Mutating a minibinder against amantadine-binding protein

The target, amantadine-binding protein: GSHMGDAQDKLKYLVKQLERALRELKKSLDELERSLEELEKNPSEDALVENNRLNVENNKIIVEVLRIILELAKASAKLA

The starting minibinder: DELVERLREVPDDDPESDELIEELVERGRGHEAIPVLAERIFATGSIRLIEYHIEAVKLFIEFQERQQRRQRRRR

In silico complex, binder last:
Amino acid sequence: GSHMGDAQDKLKYLVKQLERALRELKKSLDELERSLEELEKNPSEDALVENNRLNVENNKIIVEVLRIILELAKASAKLA
Amino acid sequence: DELVERLREVPDDDPESDELIEELVERGRGHEAIPVLAERIFATGSIRLIEYHIEAVKLFIEFQERQQRRQRRRR
Repeated sequence: GSHMGDAQDKLKYLVKQLERALRELKKSLDELERSLEELEKNPSEDALVENNRLNVENNKIIVEVLRIILELAKASAKLA
Repeated sequence: DELVERLREVPDDDPESDELIEELVERGRGHEAIPVLAERIFATGSIRLIEYHIEAVKLFIEFQERQQRRQRRRR
């Protein structure tokens, strides 16, 4: 029936979500790098708190990326 | 299975990954490339492998769509 079309639609949705999440990950990593450079040059409590906030955000994005990758592997296996 | 084993072993910055993925997909074996790349991403955390994984999924989808269009048009 239509199960192959549903799985293809799911793959298309997930790959778009992965592309978005990867852009967010790259941006988050750039922000972290800048935050570490700022801590090196101008250490302060505010800069440390901001770095910690960015690390938590980065970890959340990494978990999202890995979850999507797992879902893509499962969905592609069903189409085999 | 020479192609799949090479895909497991090729360095994450080596363009051979593109060639292996394309060949597997052209042979209708794209579903074998995707889990290999996923396993390596979980093991290494490589951004480059995530990019290869995206490309492999896109090629797999394109292949599936071409097969469906051929079936609908001809039979």

All structures and effects on binding described here were computed from predicted complexes, and none was measured.

The first trial made E55L in the binder's fourth helix, where Glu55 had no steady contact with the target. Following this mutation, the complex was predicted to be more stable. Leu55 made no steady contact either, so the contacts did not explain the gain. This variant became the reference, the best design so far and the basis for the next trial.

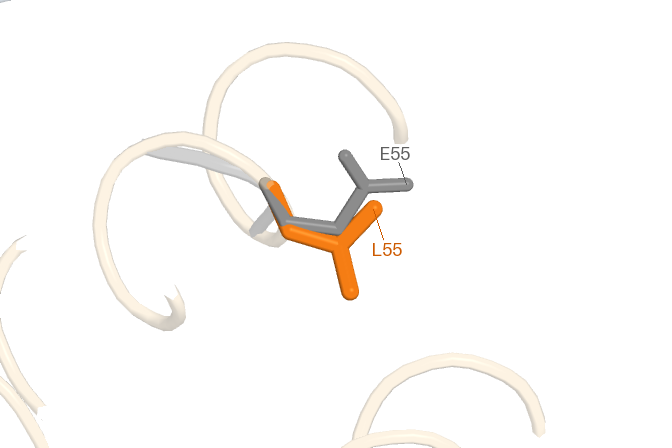
E55L, with the old side chain in gray and the new in orange; target residues, blue in these close-ups, are too distant to be drawn here. The close-ups each come from a single predicted structure, whose polar contacts are dashed; the text goes by what most predictions agree on, which may be fewer bonds.

Trial 2, K58R, changed a lysine on the same helix that lay against the target's Val15 and formed a salt bridge with its Glu19. Predicted affinity was essentially unchanged, and the reference kept lysine. Arginine preserved both interactions, presumably because it also carries a positive charge on a long stem.

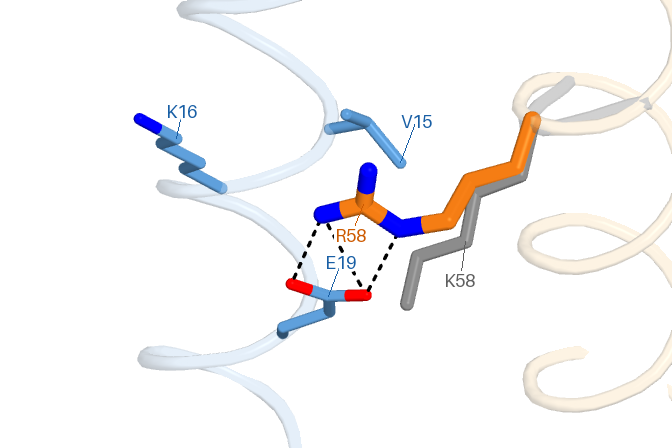
K58R beside the target's Val15, Lys16 and Glu19.

Trial 3, I50T, replaced a fourth-helix isoleucine resting on the target's Leu18 and Leu22. It made predicted binding far weaker, and the binder could no longer be placed with confidence. Threonine is branched like isoleucine but smaller and polar, and probably suited this leucine surface poorly.

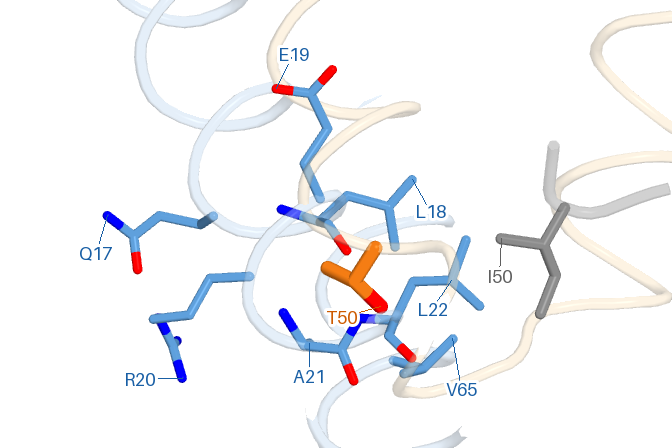
I50T laid onto the reference pose, near the target's Leu18, Leu22 and Val65.

Trial 4 moved one turn back with I47E, at a residue touching the target's Leu22, Leu25 and Leu29. The modelled complex was much less stable, again without a reliable pose. Placing a carboxylate among leucines likely sacrificed hydrophobic contact and added the cost of stripping water from a charge.

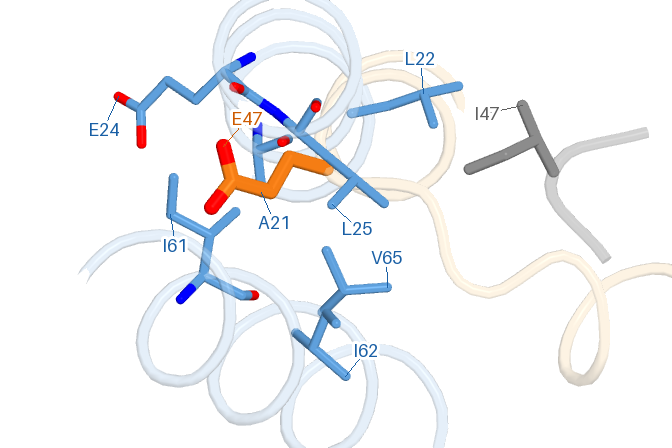
I47E laid onto the reference pose, near the target's Ala21, Leu22 and Leu25.

In trial 5, I61A shortened a fourth-helix side chain that met the target's Leu11 and Lys12. This lowered predicted affinity. Alanine only grazed Leu11, suggesting that the position needed isoleucine's reach to cover the leucine and the hydrocarbon stem of the lysine.

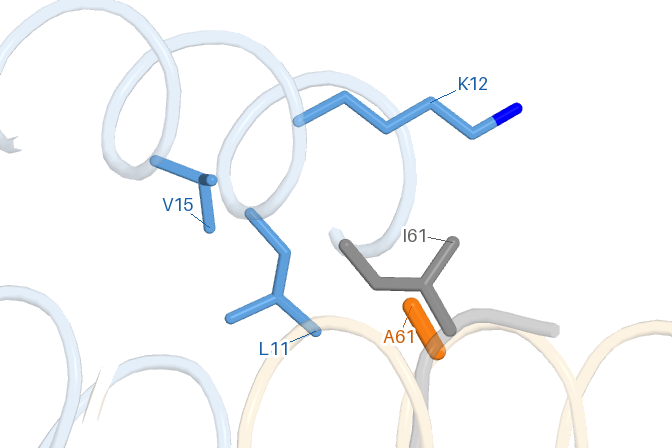
I61A with the target's Leu11, Lys12 and Val15.

Trial 6, E65Y, replaced the glutamate one turn further on, which formed a salt bridge with the target's Lys12. It made computed binding weaker. Tyrosine merely brushed the target's Gln8, and far along the helix the binder's Ile47 lost the target's Leu22 and Leu29. Losing the charge pair may have let the whole helix shift.

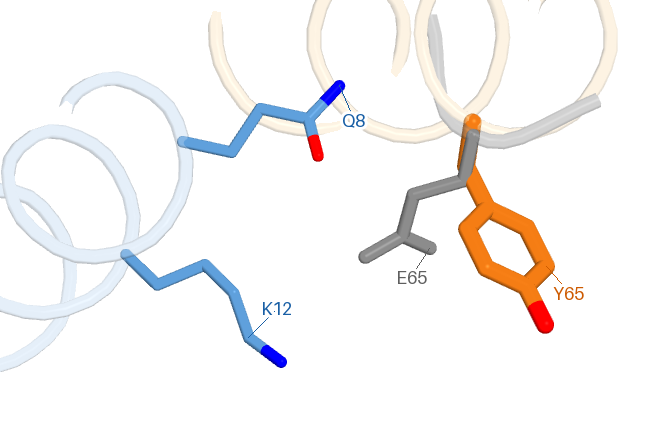
E65Y near the target's Gln8 and Lys12.

Trial 7, F60Y, added a hydroxyl to a fourth-helix ring lying among the target's Leu11, Ser76 and Leu79. The resulting complex was predicted to be far less stable. Tyrosine retained only Leu79, perhaps because there was no room for the hydroxyl and the ring was displaced.

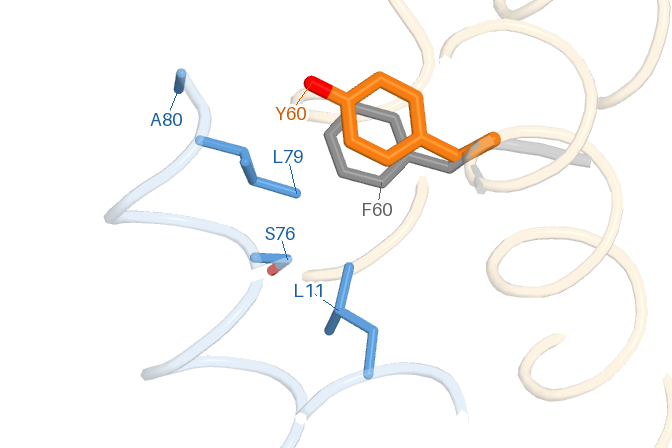
F60Y with the target's Leu11, Ser76, Leu79 and Ala80.

Trial 8 combined I47Y, I50F and F60S. The two isoleucines had covered the target's Leu18, Leu22, Leu25 and Leu29 between them, while Phe60 touched its Leu11, Ser76 and Leu79. Together the mutations lowered predicted affinity sharply and left the binder's position uncertain. The new rings may have crowded the leucine patch, but no single mutation could be blamed.

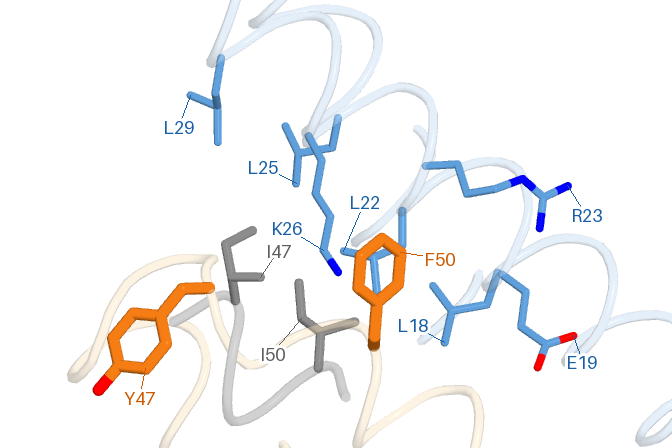
I47Y and I50F laid onto the reference pose, near the target's Leu18, Leu22, Leu25 and Leu29.

Trial 9 turned to the binder's third helix with H31Y, where histidine touched Ala80, the target's last residue. The mutation made predicted binding weaker. Tyrosine still reached Ala80, so the contacts offered no clear reason.

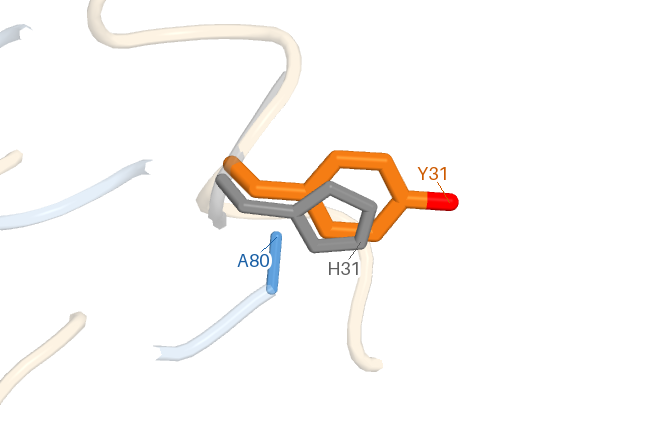
H31Y beside the target's Ala80.

Trial 10, V57Y, changed a fourth-helix valine sitting between the target's Val15 and Leu72. Following it, the modelled complex was far less stable, and no dependable pose emerged. Those target residues lie on separate helices, and tyrosine was probably too bulky for the space between them and the binder. After this trial the reference still carried only E55L.

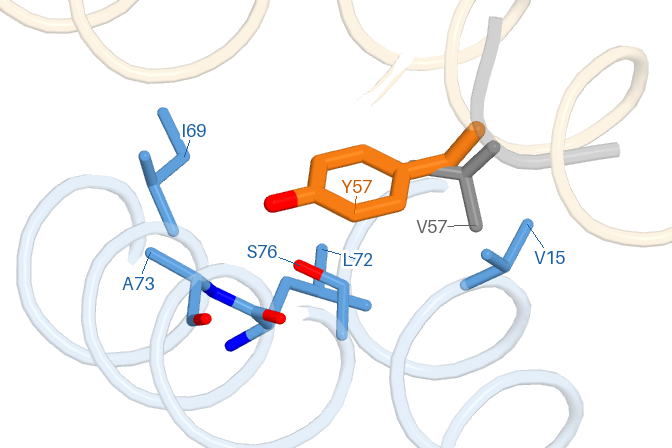
V57Y among the target's Val15, Ile69, Leu72, Ala73 and Ser76.

Trial 11 made H53F one turn earlier, where histidine contacted the target's Ile69 and Leu72. This raised predicted affinity. Phenylalanine kept both contacts and also reached the target's Leu18. Elsewhere the binder's Ile34 gained the target's Ala73 and its Ile50 gained Ile69, although its Val57 lost Leu72. A wholly nonpolar ring likely suited this hydrophobic groove better than an imidazole, whose nitrogens need hydrogen-bond partners. The design with E55L and H53F became the reference.

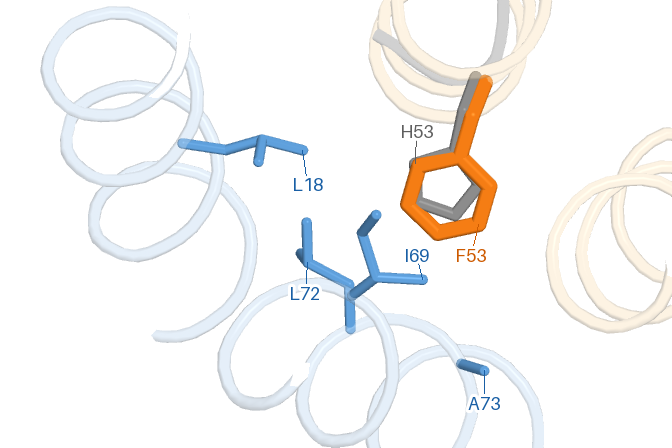
H53F with the target's Leu18, Ile69, Leu72 and Ala73.

Trial 12, I61W, returned to the isoleucine against the target's Leu11 and Lys12. It made computed binding weaker. Tryptophan kept those partners and added the target's Gln8, but the binder's Val57 lost Val15, its Phe60 lost Leu11, and its Glu65 lost the salt bridge to Lys12. The large ring seemed to prop its neighbors away. With alanine also disfavored, a medium-sized side chain looked best here.

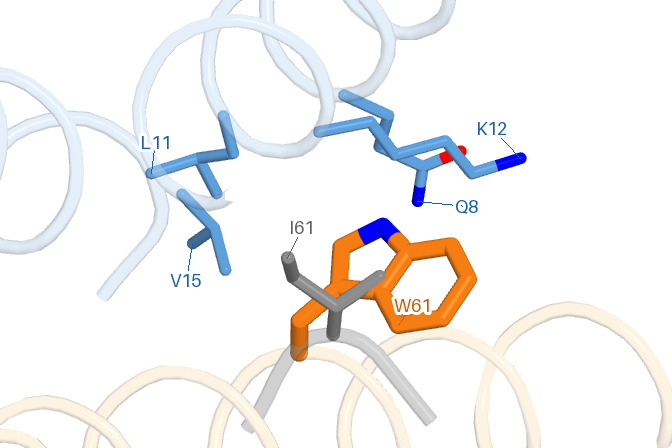
I61W with the target's Gln8, Leu11, Lys12 and Val15.

Trial 13 repeated I50T on the new reference, where Ile50 touched the target's Leu18, Leu22 and Ile69. The complex was predicted to be less stable, though by a smaller margin than in trial 3. Threonine held both leucines and lost Ile69. Phe53 may have steadied the interface enough to keep the binder in place, but the larger, nonpolar isoleucine was preferred in both settings.

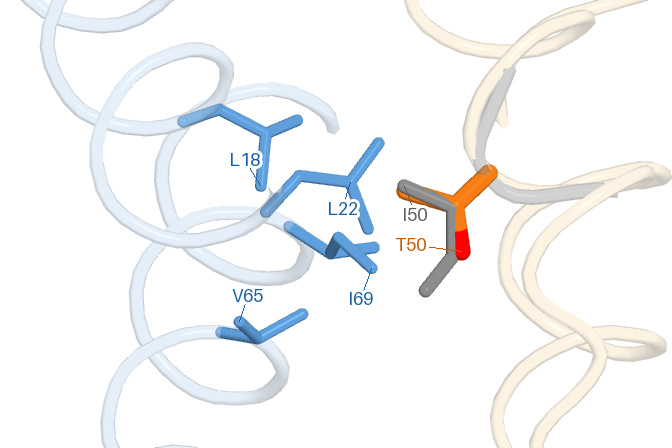
I50T with the target's Leu18, Leu22, Val65 and Ile69.

Trial 14, F60N, removed the ring that now contacted the target's Leu11, Ser76, Leu79 and Ala80. Predicted affinity stayed about the same, and the reference kept phenylalanine. Asparagine made no steady target contact, and the binder's Ile50 lost the target's Leu18, so the contacts did not account for the tolerance. An ill-fitting ring here may cost more than an absent one, although tyrosine had been tested before Phe53 was present.

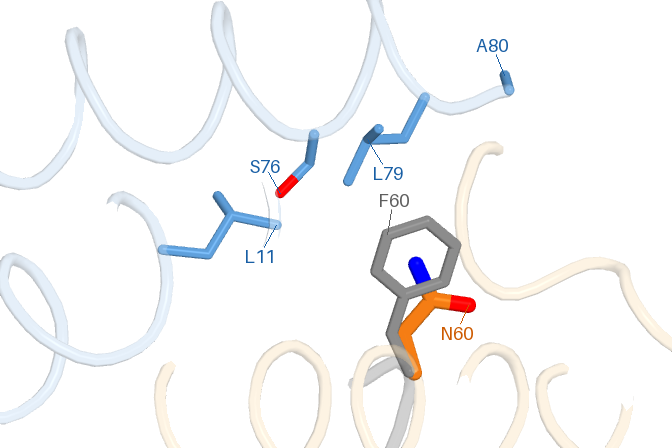
F60N near the target's Leu11, Ser76, Leu79 and Ala80.

Trial 15 combined A38I and F42M in the third helix with V57Q in the fourth. Ala38 had lightly touched the target's Ile69 and Ala73, Phe42 lay against its Leu66, and Val57 against its Val15. The combination made predicted binding far weaker. Ile38 met Ile69, Met42 kept Leu66, and Gln57 traded Val15 for Leu72 and a hydrogen bond to Ser76. The binder's Ile47 gained the target's Lys26, while its Ile34 lost Ser76 and its Ile50 lost Leu18. Larger residues at 38 and 57 may have disturbed the fit, but their effects were not separated.

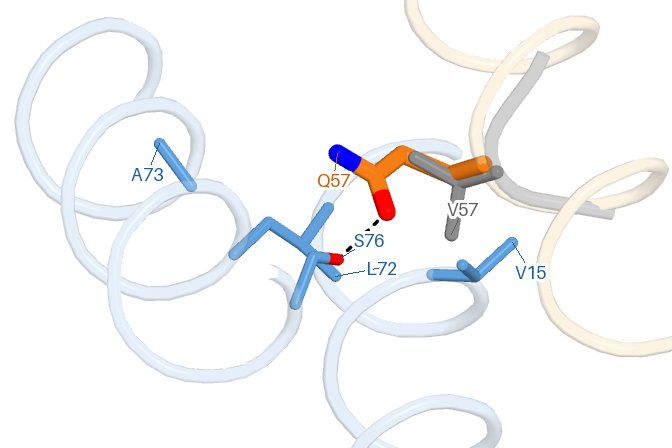
V57Q with the target's Val15, Leu72, Ala73 and Ser76.

Trial 16 brought together D18E in the second helix, P35Q in the third and V57A. Neither Asp18 nor Pro35 had a steady target contact, while Val57 touched the target's Val15. Following these mutations, the modelled complex was more stable. Glu18 remained out of contact, Gln35 grazed the target's Ala73, Ala57 only just reached Val15, and the binder's Ile50 lost the target's Leu18. The contacts did not explain the gain. Replacing proline may have helped the helix, or alanine may have eased a tight spot, but neither was tested alone. All three mutations entered the reference.

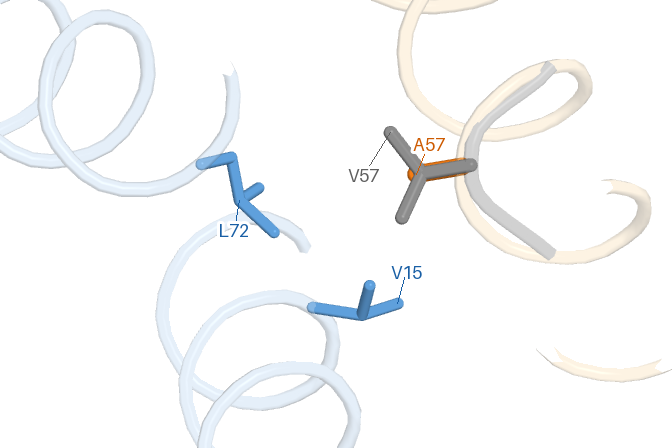
V57A between the target's Val15 and Leu72.

Trial 17 combined I47E, E51D and F53Q along the fourth helix. Ile47 had covered the target's Leu22, Leu25 and Leu29, Glu51 formed a salt bridge with its Lys26, and Phe53 touched its Leu18, Ile69 and Leu72. The set lowered predicted affinity. Glu47 left the leucines for Lys26, the shorter Asp51 only brushed Leu22 and Lys26, and Gln53 kept Ile69 and Leu72 but lost Leu18. The binder's Ile50 gained the target's Leu18 and Val65, and its Ala57 gained Leu72. These gains apparently did not offset the lost hydrophobic cover and salt bridge, though each mutation's share was unknown.

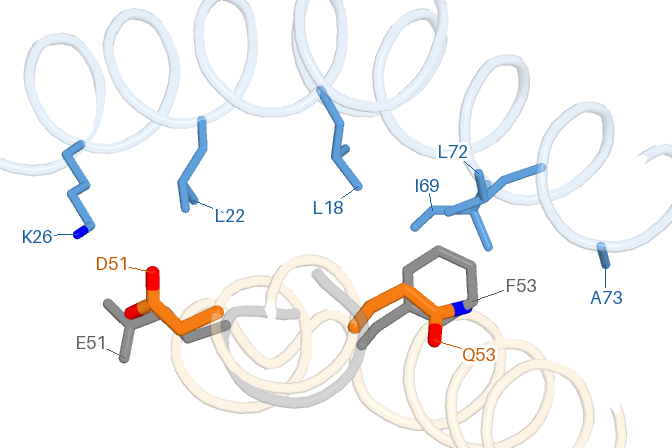
E51D and F53Q with the target's Leu18, Leu22, Lys26, Ile69 and Leu72.

The best design was therefore that of trial 16, carrying D18E, P35Q, H53F, E55L and V57A. Its interface was confidently modelled, and it was predicted to bind far better than the starting design.

Its sequence: DELVERLREVPDDDPESEELIEELVERGRGHEAIQVLAERIFATGSIRLIEYFILAAKLFIEFQERQQRRQRRRR

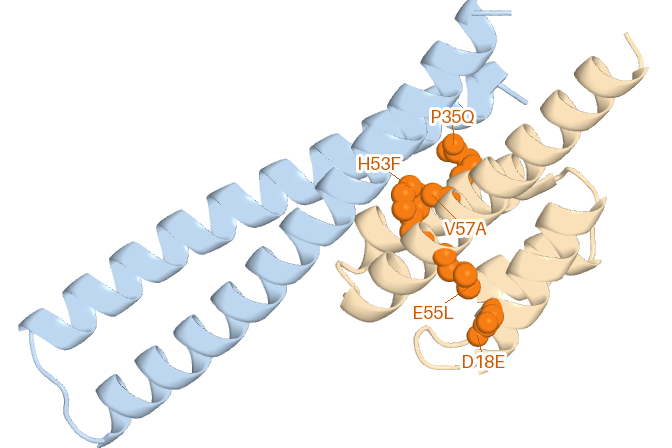
The final complex, with the target pale blue, the binder pale orange and the side chains that differ from the start as orange spheres.

Overall, the predictions favored a closely fitted nonpolar face on the binder's fourth helix. That meant isoleucines at 47 and 50 against the target's leucine patch around Leu22, phenylalanine at 53 reaching its Leu18, Ile69 and Leu72, and a medium-sized hydrophobe at 61 against its Leu11 and Lys12. Position 57 appeared to need a small residue. The binder's Ile34, Ile41, Phe42 and Ile54 added further cover but were never tested individually, and histidine was preferred to tyrosine at 31.

Along the edge, the favored designs paired the binder's Glu51 with the target's Lys26, lysine or arginine at 58 with its Glu19, and Glu65 with its Lys12. The predictions argued against polar or charged residues at binder positions 47 and 50, bulky rings at 57 and 61, giving up the salt bridge at 65, and tyrosine at 60, even though asparagine was tolerated there.